# An antibody Fv against a PaaI family thioesterase

The target is a PaaI family thioesterase from Hyphomicrobiales. The site is mainly a surface of β-strands and adjoining loops, where charged side chains lie among hydrophobic ones.

Target sequence: MNQHEQLADVTGLEFLQQMIDQEILAPMARTLGFRMVEVADGFARFEGRLTEDHFNPAGVGHGGYAATILDSALGCAVQTKLPKGTPYGTVELKVNHIRPILPECGLLTATATAIHVGRRMGTSEGRLVDENGKLLAHGSTTCMIY

Starting Fv: VH: EVQLQQSGPELVQPGASVKISCKTSGYTFTDHRMHWVKQSHGKSLEWIGGIRPSNDKTSYKQSFKDKATLTVDKSSSTAYMELNSLTSEDSAVYYCATGHYAYWGQGTLVTVSA VL: DILLTQSPAILSVSPGERVSFSCRASQSIDLSLHWFQQRINGSPRLLIEYATLLFSGIPSRFSGSGSGTDFTLTINSVESEDIADYYCQQLDEDPLTFGSGTKLEIK

The predicted pose of the binder on its target:
Amino acid sequence: MNQHEQLADVTGLEFLQQMIDQEILAPMARTLGFRMVEVADGFARFEGRLTEDHFNPAGVGHGGYAATILDSALGCAVQTKLPKGTPYGTVELKVNHIRPILPECGLLTATATAIHVGRRMGTSEGRLVDENGKLLAHGSTTCMIY
Amino acid sequence: EVQLQQSGPELVQPGASVKISCKTSGYTFTDHRMHWVKQSHGKSLEWIGGIRPSNDKTSYKQSFKDKATLTVDKSSSTAYMELNSLTSEDSAVYYCATGHYAYWGQGTLVTVSA
Amino acid sequence: DILLTQSPAILSVSPGERVSFSCRASQSIDLSLHWFQQRINGSPRLLIEYATLLFSGIPSRFSGSGSGTDFTLTINSVESEDIADYYCQQLDEDPLTFGSGTKLEIK
């Protein structure tokens, strides 16, 4: 069943919950090694671990890893608010990097909540933290709702 | 579903020790720091310390460094806190918490009296 | 140690009213602040994580705002089940610390 057929049959929240229940990873999540672990109305949470494949040349976690896991959580938080058959796309992503991401950070958690989801646009905000709860990054997104 | 199940209430004499257990299920035990929190009757919450189950690294609030000892048993996904040399000031409810404080045990009442 | 000052100590409101809880940190903690509800004889319940993020399953009448040193928890229309003590907690540095709490009473 393709993504458009699945969207037509279920809400955004139902679609994402089905992905969790069936252990389906989005291709970018599979590529970077993070996963969606929880969704609810206006809420999404992802978990991941840093590997050497995520390093920048200085041997610390690439800012792009943080940006991508946050983008996934931020987008999914908006998607949980969308009715059946409603595609969307990211038009703005902002990430502030607070602390370096290092292997000793352990399990990383990206959590996002919807700020506003209207008919044409949705916005959300999110945080990336290490296993001890220390803030590594935070960000926001704006999505276009088609 | 994540669950943190603490051992039952303790009635102990001054000077004794008590060991509280926190058995976990529904998540990967080594993924998250386990915290312990004290709440005396009618008072706020006070962080005692935390332990990282993956490597047993601990940190303690200074006032609890000589009072509490935190350990884990990875094979049973269980965290422990031992309180020594108990006095009436140690009478409180003690909580375990994990998942960045998203998940809490039900609390363990410790009463220090004859 | 980072001191969290909660005010007021007691809030007394009628059902349906908007109420706000204040928490001030003794130094900037950026966004590293959680809000908890604790009903009588209950465990703390996470409401808001990292200043503004409504935790999964928490009613939308709860919201959090602020950054740096000044933080607010708001209930936009208080319900009878909201009778509880409310605590803030900082997660910026060890030792982790909690505020002294604000008791919410419903008239």

All structures and binding effects here are computed predictions, with no experimental measurement behind them. Numbering is sequential along each chain, not by an antibody scheme. Each step is compared with the baseline, the best design up to that point.

## Step 1: heavy R33E

Heavy R33, in CDR-H1, only grazes target E131 and N132. Binding with R33E is predicted to improve, and this design becomes the baseline. The glutamate rests against target N132, while heavy H100 trades packing against target E131 for hydrogen bonds to the backbone of target D130 and E131. A shorter side chain may let this loop settle closer, despite the added negative charge.

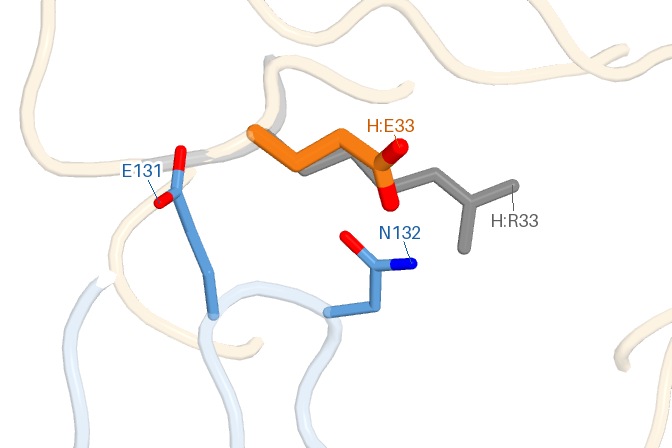
Heavy R33E beside target E131 and N132, with the old side chain gray, the new one orange and target residues blue. Here and below, any dashes link polar atoms that lie close in one sampled model; a bond that most other predictions lack is treated as absent in the text.

## Step 2: light L96R

Light L96, in CDR-L3, makes marginal contact with target K134. With L96R, the complex is expected to form about as readily, so the baseline stays. The arginine hydrogen-bonds to the backbone of target N132 but brings positive charge near K134, effects that may cancel.

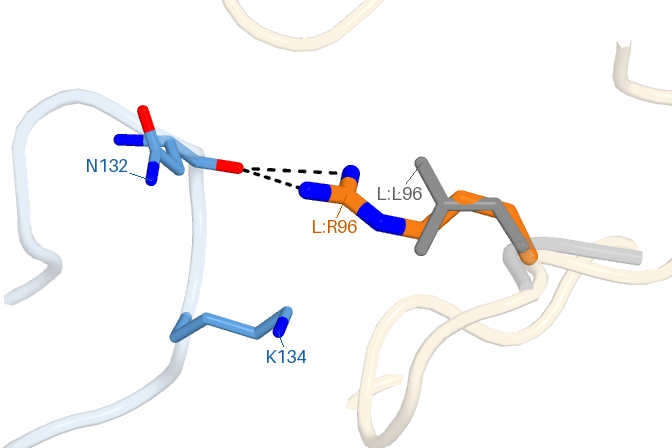
Light L96R with target N132 and K134.

## Step 3: heavy R52Y

Heavy R52, in CDR-H2, lies against target E131, forms a salt bridge with it, and hydrogen-bonds to target N132 and the E104 backbone. The Fv carrying R52Y falls far below the baseline in predicted binding and is set aside. Tyrosine contacts and hydrogen-bonds to E131, but cannot pair with its charge. That probably contributes, as may the loss of heavy H100's bonds to the target backbone.

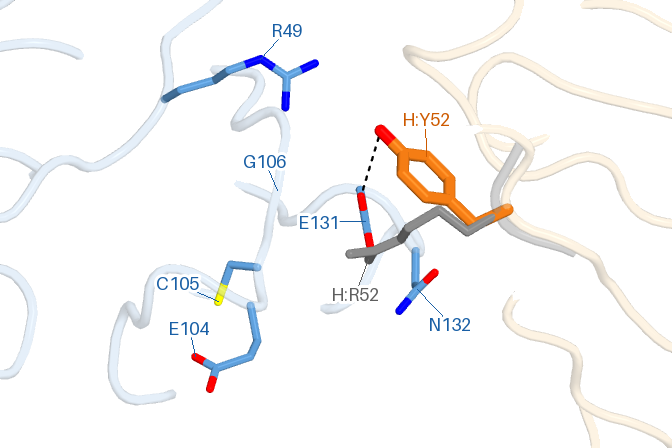
Heavy R52Y with target E104, E131 and N132.

## Step 4: light S32D

Light S32, in CDR-L1, brushes target L135. S32D amounts to a large predicted loss for binding and is dropped. The Fv can no longer be placed reliably on the target, so no contacts explain the result. A carboxylate may be costly beside that leucine.

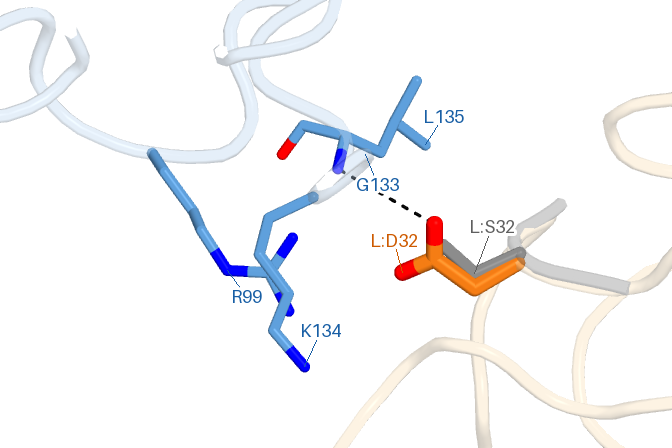
Light S32D with target R99, G133, K134 and L135.

## Step 5: light L31V

Light L31, in CDR-L1, rests against target R127 and H138. After L31V, the Fv is predicted to hold on about as tightly, and the baseline stands. Valine contacts target R127 and L135, while light D30 gains a hydrogen bond to target H138. A smaller hydrophobic group apparently suffices.

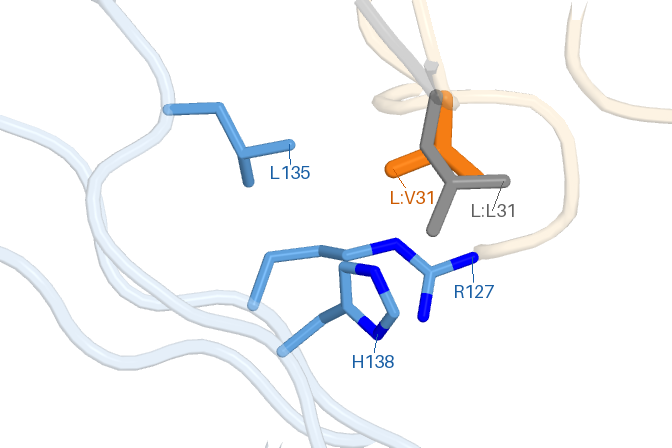
Light L31V with target R127, L135 and H138.

## Step 6: heavy G99R

Heavy G99, in CDR-H3, has no lasting target contact. Predicted binding improves with G99R, which joins the baseline. The arginine forms a salt bridge with target E47, and heavy E33 gains a backbone hydrogen bond with target E131. These gains plausibly outweigh repulsion from nearby target R45.

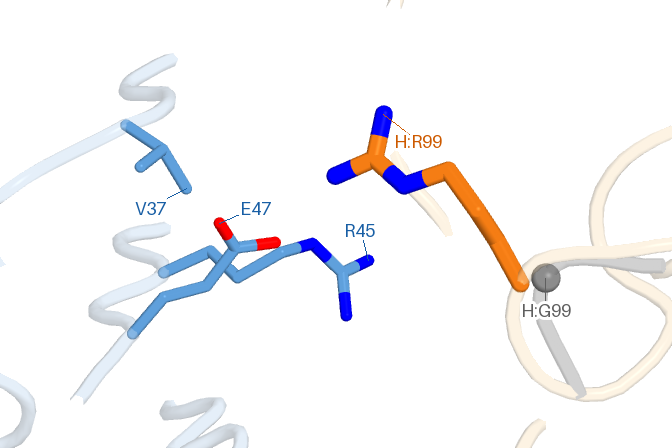
Heavy G99R with target V37, R45 and E47.

## Step 7: light T52G

Light T52, in CDR-L2, hydrogen-bonds to target E125 and R127. If the Fv undergoes T52G, its complex is expected to form about as readily, and the baseline keeps threonine. Glycine scarcely reaches either partner, suggesting that these bonds add little net stability, perhaps because water can replace them.

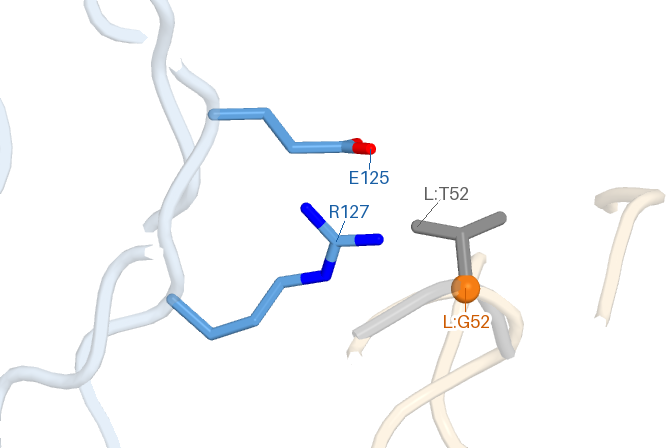
Light T52G with target E125 and R127.

## Step 8: light Y50N

Light Y50, in CDR-L2, lies against target R127 and V129, makes a backbone hydrogen bond with R127, and bonds to the backbone of target G133. The Y50N variant is predicted to bind far worse than the baseline and is discarded. Asparagine keeps the R127 contacts but loses V129 and G133, and light L53 parts from target T113. The ring's breadth and reach appear important.

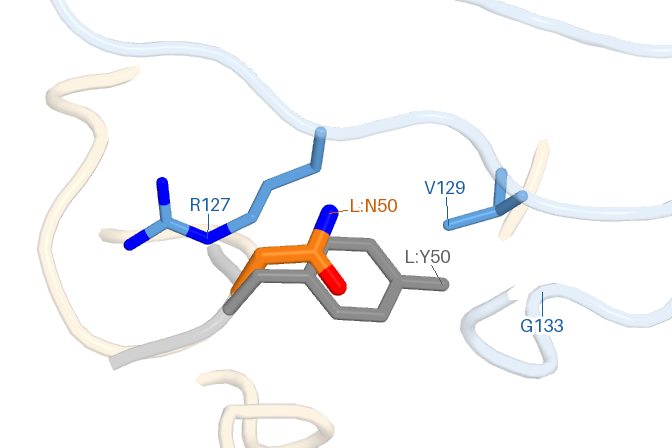
Light Y50N with target R127, V129 and G133.

## Step 9: heavy S54R

Heavy S54, in CDR-H2, makes no persistent target contact. S54R is computed to be a non-event for binding and is not kept. The arginine lies against target R49, where like charges may offset the added packing.

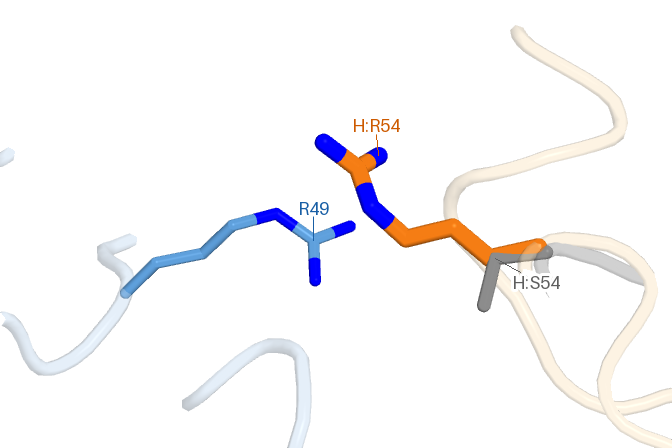
Heavy S54R with target R49.

## Step 10: light L31D

Light L31 contacts target R127 and H138 from CDR-L1. After L31D, the Fv is predicted to hold on far more loosely, so leucine stays. No dependable binding arrangement emerges. Since valine is tolerated, the position seems to need nonpolar packing, even beside a target arginine.

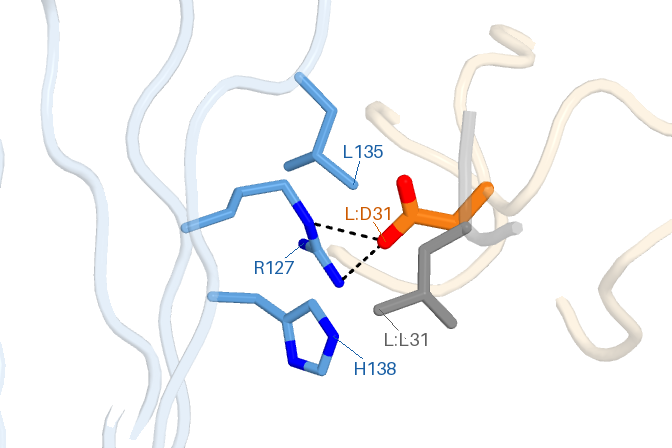
Light L31D with target R127, L135 and H138.

## Step 11: heavy R52K

In this baseline, heavy R52 packs and pairs with target E131 and hydrogen-bonds to the target E104 backbone. Modelled binding worsens with R52K, which is dropped. Lysine only skims these residues; heavy E33 also loses its hold on target E131, and heavy R99 its salt bridge with target E47. Together with the tyrosine result, this suggests that arginine's hydrogen-bonding geometry matters as well as its charge.

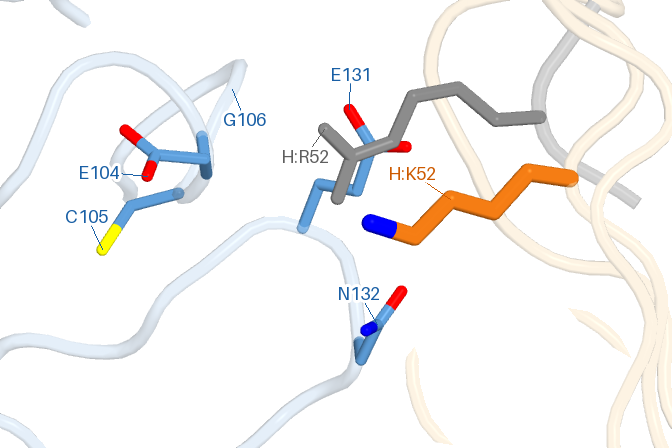
Heavy R52K with target E104, E131 and N132.

## Step 12: light L96R

Light L96, in CDR-L3, still just grazes target K134. With L96R, the complex is expected to form more readily, and the replacement enters the baseline. The arginine remains near K134 but now hydrogen-bonds to both backbone and side chain of target N132, which may tip the balance. The only sequence difference from step 2 is heavy G99R, which perhaps shifts how the Fv sits.

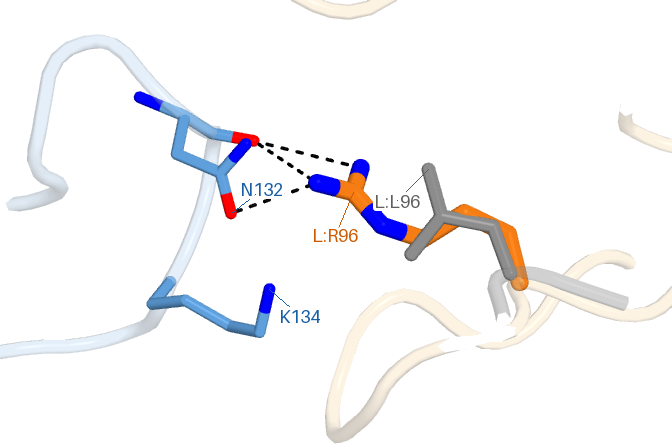
Light L96R with target N132 and K134.

## Step 13: light L53Y

Light L53, in CDR-L2, nestles among target T111, T113, E125 and R127. The Fv carrying L53Y greatly underperforms the baseline in predicted binding and is set aside. Tyrosine loses both threonines, and contacts elsewhere lapse, although light E49 gains a salt bridge with target R127. The ring is probably too bulky for this patch.

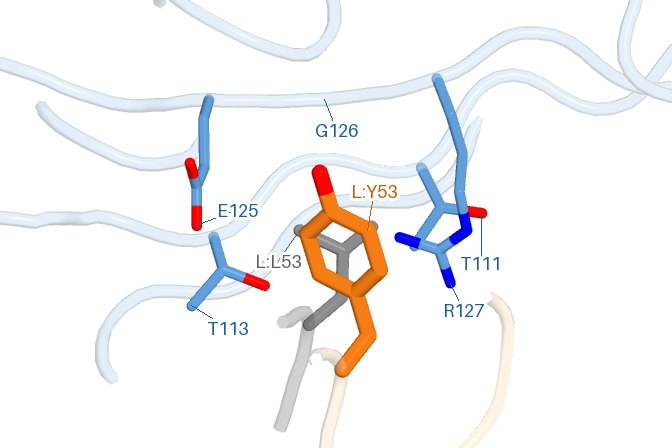
Light L53Y with target T111, T113, E125 and R127.

## Step 14: light L91V

Light L91, in CDR-L3, brushes target G133 and K134. L91V is a large computed loss for binding and is rejected. Valine makes the same faint contacts, so these do not explain the result. Heavy E33 loses its contacts with target E131 and its bond to N132, while heavy R52 and H100 gain contacts. The leucine may help position neighboring binder loops.

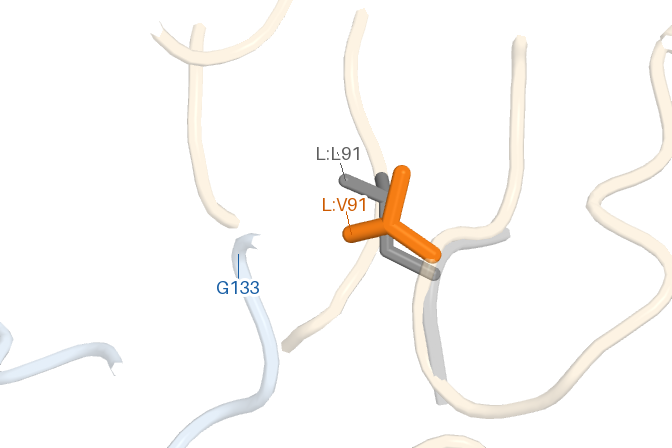
Light L91V with target G133.

## Step 15: heavy Y103W

Heavy Y103, in CDR-H3, hydrogen-bonds to target R45 in the starting design but has no stable contact in this baseline. After Y103W, the Fv is predicted to hold on about as tightly, and tyrosine stays. Tryptophan likewise finds no steady partner, suggesting a peripheral position.

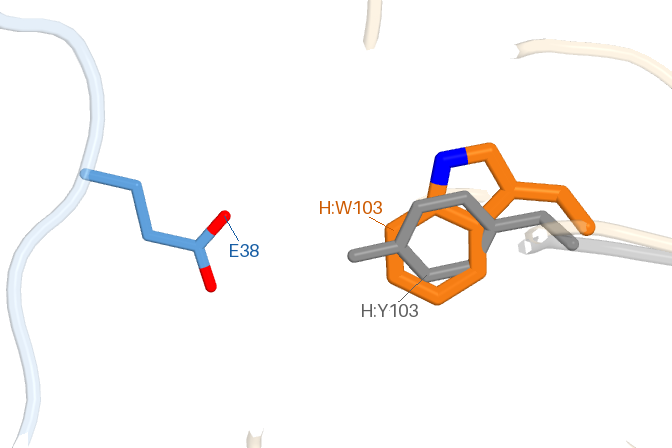
Heavy Y103W with target E38.

## Step 16: light S56A

Light S56, in CDR-L2, hydrogen-bonds to target E38 and rests against target F43. Predicted binding holds with S56A, leaving the baseline unchanged. Alanine keeps the F43 contact without the hydrogen bond, so the hydroxyl appears dispensable.

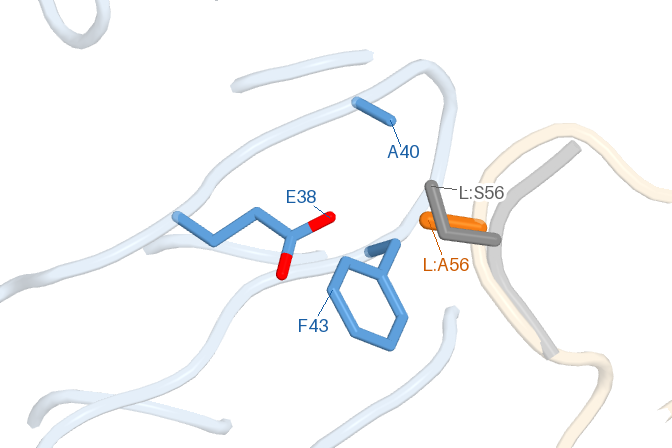
Light S56A with target E38, A40 and F43.

## Step 17: light T52S

Light T52 hydrogen-bonds to target E125 and R127 from CDR-L2. If the Fv undergoes T52S, its complex is expected to form about as readily, and the baseline stands. Serine preserves both bonds. As glycine is also tolerated, little seems to depend on the threonine side chain.

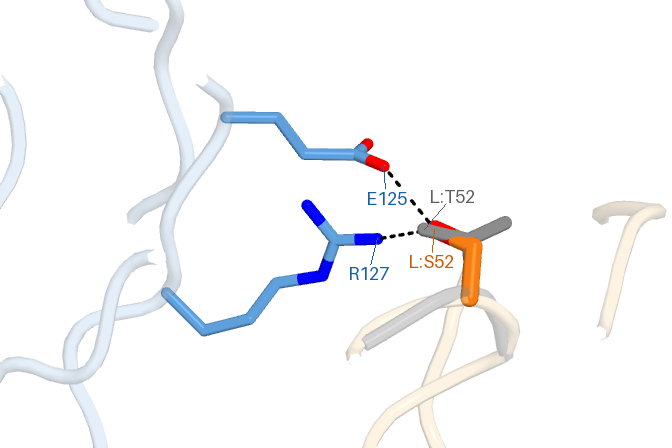
Light T52S with target E125 and R127.

## The resulting design

The best design carries heavy R33E + heavy G99R + light L96R. It is predicted to bind far better than the starting Fv, and its interface is modelled with confidence.

Final Fv: VH: EVQLQQSGPELVQPGASVKISCKTSGYTFTDHEMHWVKQSHGKSLEWIGGIRPSNDKTSYKQSFKDKATLTVDKSSSTAYMELNSLTSEDSAVYYCATRHYAYWGQGTLVTVSA VL: DILLTQSPAILSVSPGERVSFSCRASQSIDLSLHWFQQRINGSPRLLIEYATLLFSGIPSRFSGSGSGTDFTLTINSVESEDIADYYCQQLDEDPRTFGSGTKLEIK

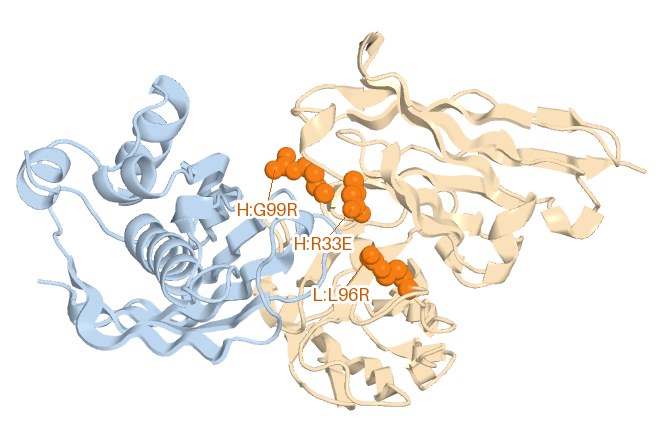
The whole final complex, with the target pale blue, the binder pale orange and side chains that differ from the start as orange spheres.

## What this target wants from a binder

The predictions favor a polar grip on the target segment from D130 to N132. Arginine at heavy 52 pairs with target E131, glutamate at heavy 33 and arginine at light 96 hydrogen-bond to target N132, and heavy H100 bonds to the segment's backbone. Arginine is also favored at heavy 99, and the gain from light R96 appears only in its presence. Its salt bridge with target E47 is absent from the final model, however, so its role is uncertain.

On the target's strands, the predictions favor well-fitted packing: tyrosine at light 50 against target R127 and V129, leucine at light 53 against target T111 and T113, and leucine or valine at light 31. Side-chain hydrogen bonds from light 52 and 56 each appear optional.

The replacements to avoid are aspartate at light 31 or 32, asparagine at light 50 and tyrosine at light 53 or heavy 52. Even conservative changes, lysine at heavy 52 or valine at light 91, weaken predicted binding, so neither chemical similarity nor sparse target contact makes a replacement safe.